Designing a minibinder against a molybdopterin synthase sulfur carrier

How can a small helical protein cover exposed hydrophobic side chains while accommodating the acids and bases around them? That is the problem posed by this site, a surface mostly of strands and loops on the molybdopterin synthase sulfur carrier subunit from the Bacteroidota/Chlorobiota group.

Target sequence: MISVNVKFFGPLRDAVKQDELTLDLPDVSTGEEAFGRLVALSPDLKKWRPSVRLAVNLEYVQFSHSLKSGDELSFIPPVSGG

Starting 91-residue minibinder: NPFLSRRETFEERFEELRKRLVRVRKRDAAGELSDGELAREVRGLLRQSRRVQALYDRLSPEEKAASEAVYPFEAVKIALKELARAAAARQ

Predicted complex (target, then binder):
């Protein structure tokens, strides 16, 4: 198992009603698997998958990006003008 | 650099800030910084962040949207605030 720190922004924060959480994942996990686990915890997140971007340790990556224990994940919605 | 647009200038300075913040966080997590060294690094990051914010504030709404689609500016600002709070707590 690996443990990652997840940060939520904008409408995603509103959907989960918290700024952050710690997520435990299998040793071989990607951003896609992390988001799937979050959807299982908060189904309202599912609709955001097509539009959000993933940053790992403050750098945008593809959802196929492999995760390591201690990684910080940010799911960032599209901006509305700023 | 006079050959960069204002958006390109902002993006270059933002990327410098992001890389420096990542490096400082790594060194701190590895136990490589004393409390005094961390405080010094954070002061430098905060000065740099103010300059980057000033560049961002001069961008048009369209330029801001374009940059935020490529660079996680909000996430970097939050991470810097968290590091600054941690550094202050160790003083």

All structures and binding changes here come from computation, not laboratory measurement.

Initially, binder R18, L21 and V22 (helix 1) and V76 and A79 (helix 4) surround target L58. Also in helix 4, E74, A75 and I78 rest on target F9, and P72 on target Y60. In the preceding binder loop, E68 touches target V79 and the A69 backbone hydrogen-bonds to target R53. Binder R25 and E82 form salt bridges with target E72 and K7, respectively. Each binder mutant is compared with the parent sequence, the best design so far.

1. Problem: What does R18T/L21W/K64Q/A69W, spanning helix 1, helix 3 and the loop, do to binding? Solution: Predicted binding is far weaker, and the parent sequence stays. The mutant cannot be placed reliably, so its contacts are unknown. Shortening R18 while enlarging L21 may spoil the fit around target L58, though no mutation is tested alone.

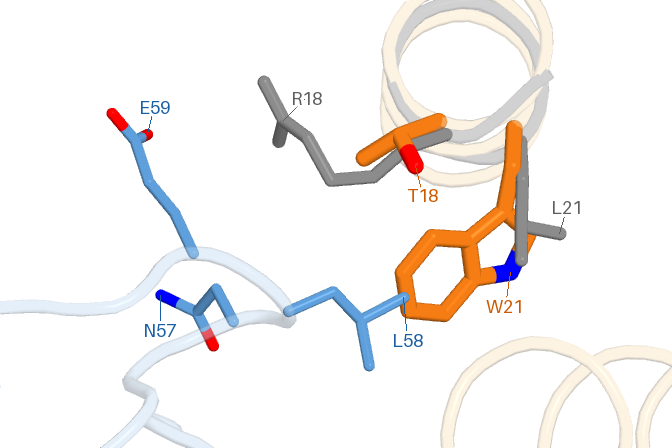
R18T/L21W overlaid on the parent pose near target N57, L58 and E59, with old side chains gray, new ones orange and target residues blue. These views use one predicted model apiece and draw its polar contacts as dashes; the discussion ignores those that don't recur across predictions.

2. Problem: How does K64A/E68R, which reverses a loop charge, fare? Solution: Predicted binding is essentially unchanged, and neither mutation is kept. Position 64 has no stable partner either way. R68 still touches target V79 and adds a backbone hydrogen bond to target Y60, while binder E74 leaves target F9 and binder E82 moves away from the like-charged target E72. Gains and losses may cancel.

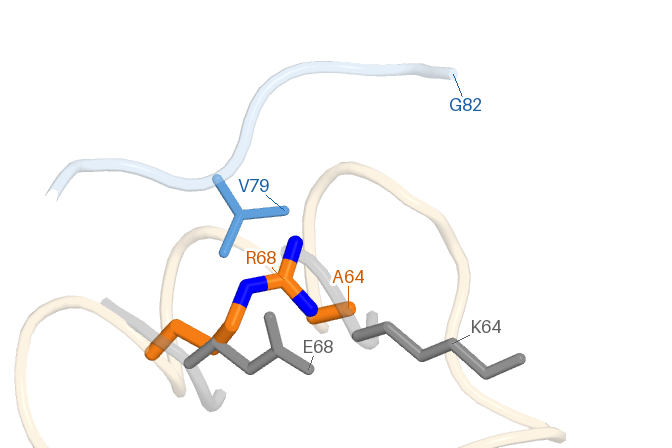
E68R/K64A with target V79 and G82.

3. Problem: What happens when E74Q/E82R replaces two acids in helix 4? Solution: Predicted binding is far stronger, and this mutant becomes the parent sequence. Q74 stays on target F9. E82 paired with target K7 but lay near target E20 and E72; R82 pairs with E20 instead, at the price of lying near K7. A base plausibly suits this mostly acidic patch, although its effect is not separated from that of Q74. The binder also shifts: V22 reaches target E59, and K26 and E68 form salt bridges with target E59 and R53, respectively. Binder P72 leaves target Y60, and I78 leaves target F9.

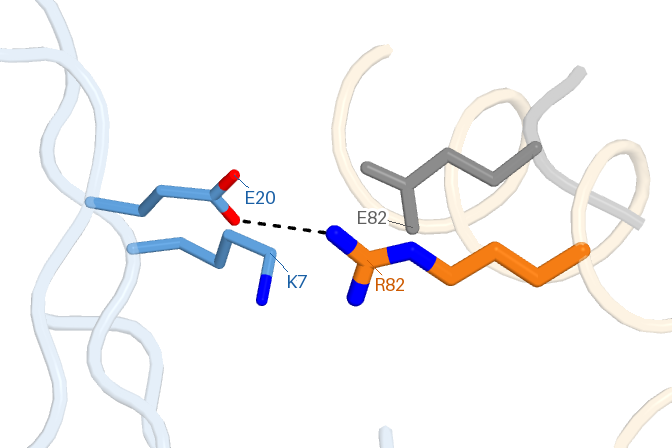
E82R with target K7 and E20.

4. Problem: What follows from R18L/A66K/E68Y/V76L? Solution: It is predicted to impair binding severely and is discarded. No dependable complex emerges. Leucine cannot reproduce the R18 hydrogen bond to the backbone of target L58, nor tyrosine the E68 salt bridge with target R53, and either loss could matter.

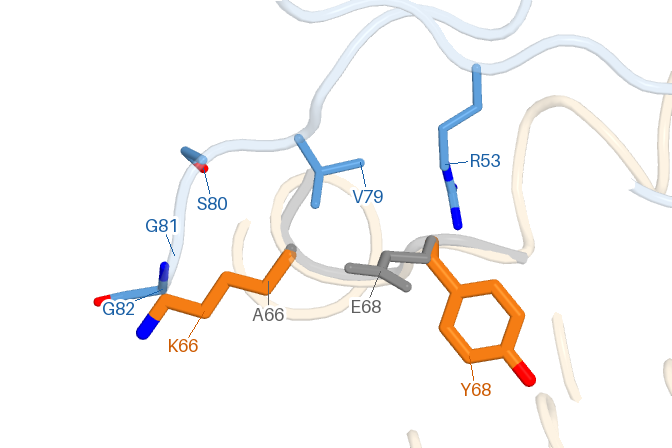
E68Y/A66K overlaid on the parent pose near target R53 and V79 to G82.

5. Problem: E68W/V76A enlarges a loop residue and shrinks one in helix 4, with what result? Solution: Predicted binding is greatly reduced, so the parent sequence stands. W68 lies against target Y60, giving up target R53 and V79, while A76 only grazes target L58, where valine packed. The aromatic contact apparently cannot repay these losses.

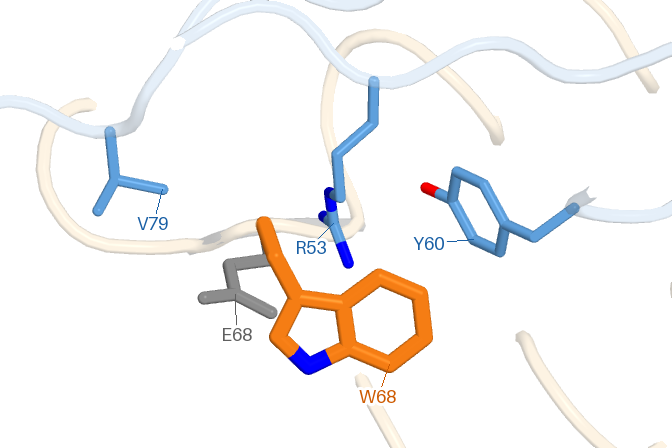
E68W with target R53, Y60 and V79.

6. Problem: What if E68S/A69E moves the acid one step along the loop? Solution: Predicted binding is weaker, and the pair is dropped. E69 hydrogen-bonds to target Y60, where alanine had no lasting contact, but S68 offers target R53 only a backbone hydrogen bond and leaves target V79. Losing the salt bridge to R53 may be the main cost.

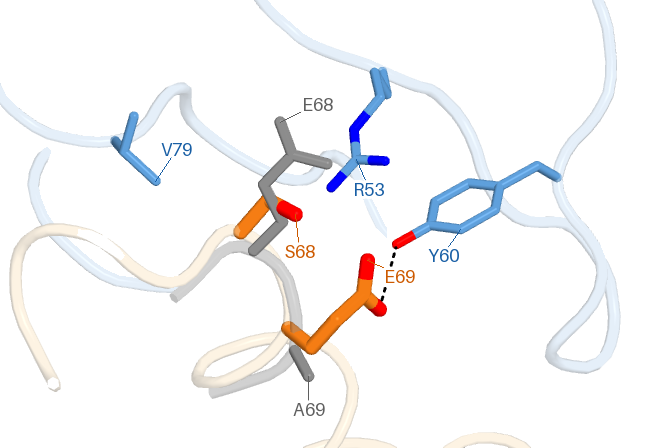
E68S/A69E with target R53, Y60 and V79.

7. Problem: How does L21F/R25L/E41D/R82K, across helices 1, 2 and 4, compare? Solution: Predicted binding is much weaker, and nothing is kept. The binder's position becomes uncertain. R25L removes the charge that paired with target E72, and F21 might crowd target L58. R82K preserves charge, but cannot be judged in this company.

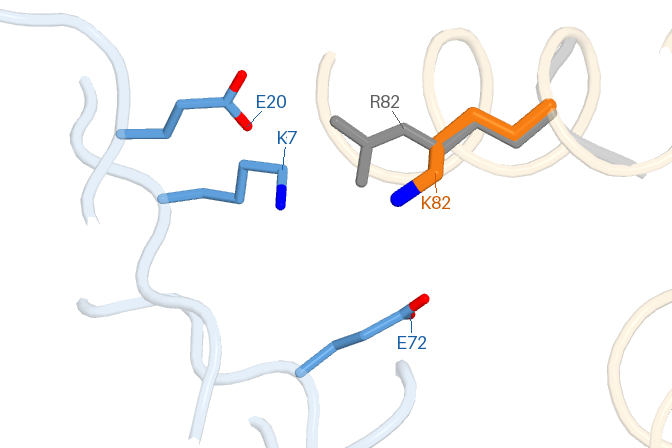
R82K overlaid on the parent pose near target K7, E20 and E72.

8. Problem: What comes of R18Y/R25Q/K26L/A65L, mostly in helix 1? Solution: This mutant is predicted to impair binding sharply and is set aside. It has no convincing placement. In the parent sequence, R18, R25 and K26 engage the target's L58 backbone, E72 and E59, respectively, so neutralizing them probably removes much of this helix's attraction to an acidic edge.

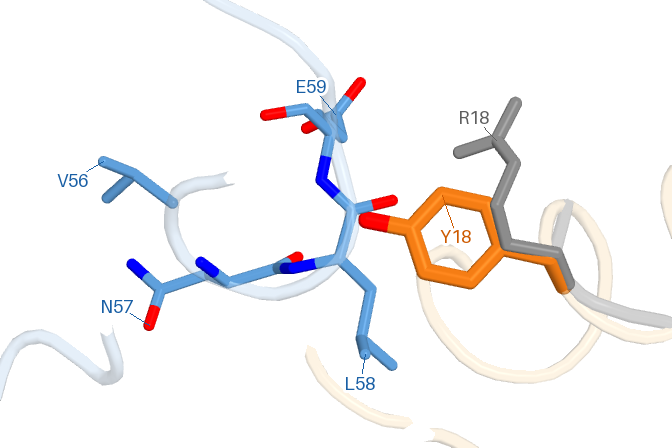
R18Y overlaid on the parent pose near target V56 to E59.

9. Problem: What is the effect of R18A/E68D/Y71H/R82Q? Solution: Predicted binding is greatly reduced, leaving the parent sequence in place. The new contacts cannot be trusted. Binder Y71, in helix 4, spreads over target F9, G10, I76 and P77, which a smaller, more polar histidine may cover poorly. The arginines serving target L58 and E20 also disappear.

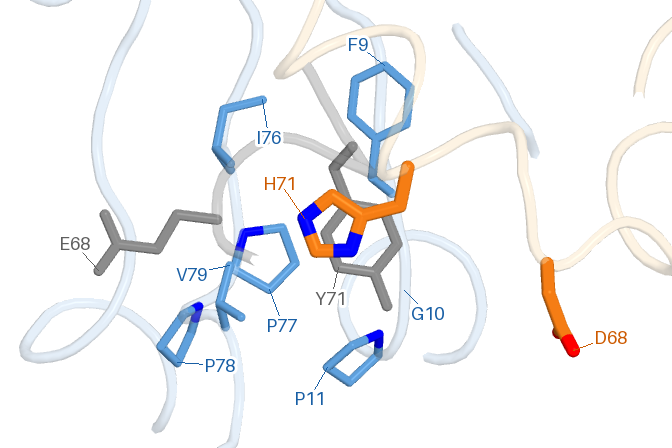
Y71H/E68D overlaid on the parent pose near target F9, G10, I76, P77 and V79.

10. Problem: How does binding respond to E68Q/P72V/Q74K/A75F, in the loop and helix 4? Solution: Predicted binding is far weaker, and the mutant is dropped. No clear binding mode appears. A75 already sits against target F9, so phenylalanine may not fit, and neutral Q68 cannot form a salt bridge with target R53.

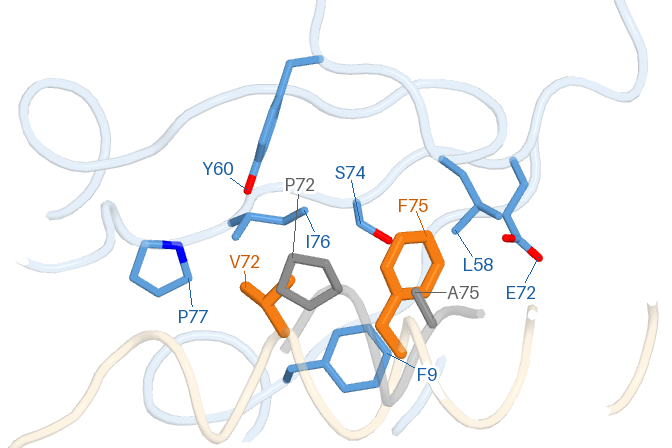
A75F/P72V with target F9, L58, Y60 and I76.

11. Problem: What does S49A/S67A/A69E/P72M, in helix 2, the loop and helix 4, bring? Solution: Predicted binding is improved, making this the parent sequence. Where P72 touched target I76, M72 lies against target A55, L58 and Y60, a hydrophobic patch that plausibly suits a long, flexible side chain. E69 hydrogen-bonds to target Y60 and takes over the salt bridge with target R53 from binder E68, so R53 stays paired, unlike in mutant 6. Binder Y71 gains target V79, and I78 regains target F9. Positions 49 and 67 make little or no contact before or after, which points toward E69 and M72 without isolating either.

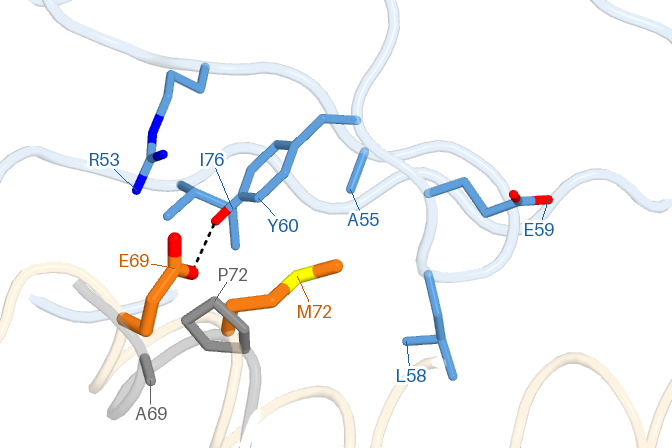
P72M/A69E with target R53, A55, L58, Y60 and I76.

12. Problem: Where does R18A/L21R/E68A/E69Q lead? Solution: Predicted binding is much weaker, and the parent sequence is retained. The arrangement of the complex is unresolved. Neither loop acid remains for target R53, while beside target L58 the binder loses R18 and swaps a hydrophobic leucine for a charge. Both regions may suffer.

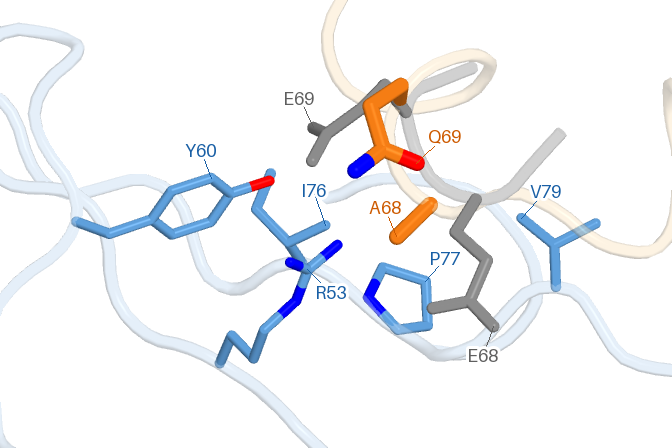
E68A/E69Q overlaid on the parent pose near target R53, Y60 and V79.

13. Problem: What happens with E68Y/Y71V/M72I/R82V? Solution: It is predicted to impair binding greatly and is not kept. Y68 hydrogen-bonds to the backbone of target S51 and lies along target R53, I76, P77 and P78. However, V71 retains only target F9 and I76, I72 only target Y60, and V82 has no regular partner. Binder Q74 and I78 leave target F9, and E69 loses its bond to target Y60. A richer loop contact seems unable to compensate for a looser helix 4.

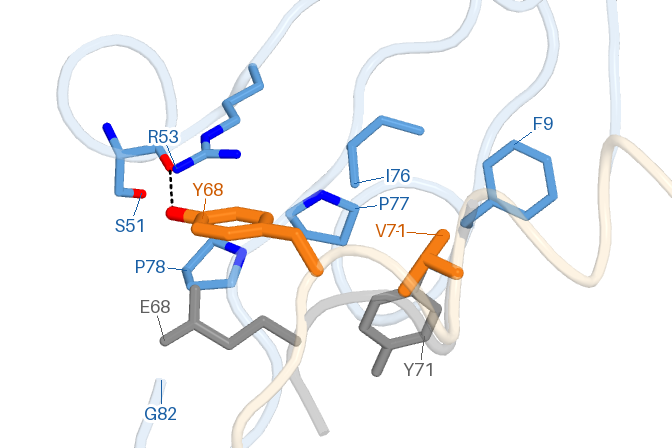
Y71V/E68Y with target F9, S51, R53, I76, P77 and P78.

14. Problem: How does E68L/A75R fare? Solution: Predicted binding is far weaker, so both mutations are discarded. L68 trades a backbone hydrogen bond with target R53 for contact with target V79. R75 keeps target F9 and pairs with target E72, but presses against the positive target K7. Meanwhile, binder R25 loses target E72, and Y71 loses target G10 and V79. The new salt bridge appears merely to displace an existing one.

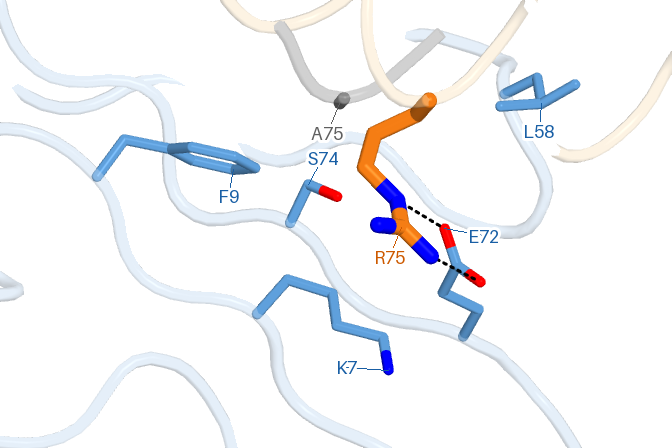
A75R with target K7, F9 and E72.

15. Problem: What does L21T/E68I/Y71M/M72Y, which includes a swap of neighbors, do? Solution: Predicted binding is sharply reduced, and the parent sequence remains. Without a reliable structure, the cause is uncertain. Y71 and M72 face different target patches, around F9 and L58, so their shapes may not be interchangeable. T21 also offers target L58 less hydrophobic surface.

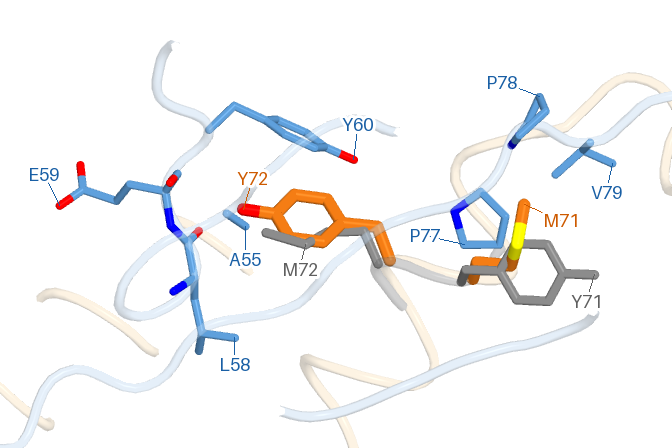
Y71M/M72Y overlaid on the parent pose near target A55, L58, Y60, P77 and V79.

16. Problem: What results from V22M/R25Y in helix 1? Solution: Predicted binding is much weaker, and neither is adopted. M22 touches target L58 and E59 as valine did. Y25 exchanges the salt bridge with target E72 for packing against target L58, which binder R18 no longer packs against. Binder R82 picks up target E72, but apparently cannot stand in for R25.

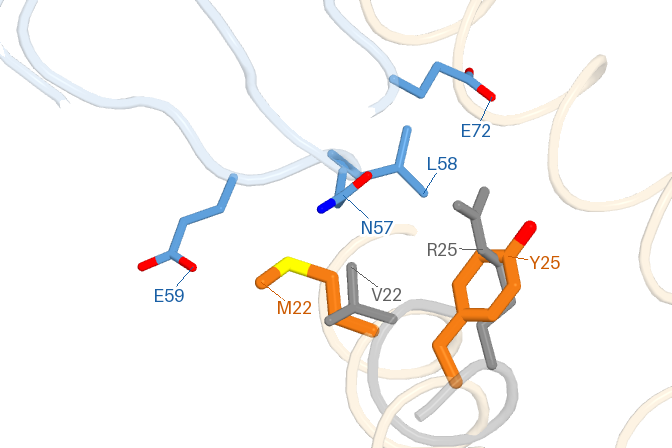
V22M/R25Y with target N57, L58, E59 and E72.

17. Problem: How does K26G/K64A/M72E/A75L compare? Solution: It is predicted to impair binding severely and is dropped. The binder finds no well-defined position. Glycine removes the salt bridge with target E59, glutamate brings charge to where methionine met target A55, L58 and Y60, and L75 may crowd target F9. Any of these could contribute.

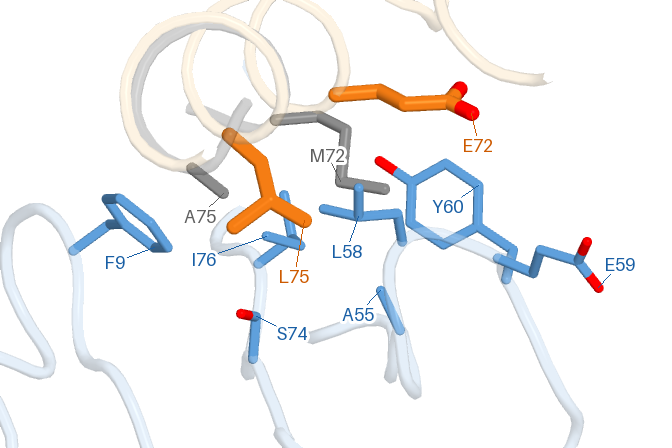
M72E/A75L with target F9, A55, L58 and Y60.

The best design is mutant 11, which carries S49A/S67A/A69E/P72M/E74Q/E82R relative to the start. Its predicted binding is far stronger than the starting design's, and its interface is modelled with confidence.

Final sequence: NPFLSRRETFEERFEELRKRLVRVRKRDAAGELSDGELAREVRGLLRQARRVQALYDRLSPEEKAAAEEVYMFQAVKIALKRLARAAAARQ

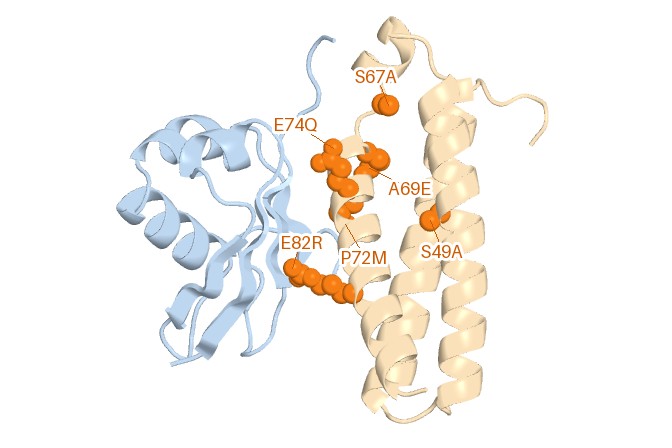
The whole final complex, with the target pale blue, the binder pale orange and side chains that differ from the start as orange spheres.

The predictions favor a binder that covers the target's hydrophobic center with well-fitted side chains. Binder L21, V22, V76 and A79 enclose target L58, and a flexible M72 extends that cover to target A55 and Y60. Target F9 takes aromatic Y71 and small A75, supported by Q74 and I78.

Around the rim, they favor complementary polar groups: binder R18 for the target L58 backbone, R25 for target E72, K26 for target E59, R82 for target E20, and a loop glutamate at 68 or 69 for target R53. Because mutations always come in groups, these assignments are inferences. The predictions argue against neutralizing the helix 1 bases, stripping target R53 of its acidic partner, enlarging binder A75, shrinking Y71, or trading rim salt bridges for extra hydrophobic bulk.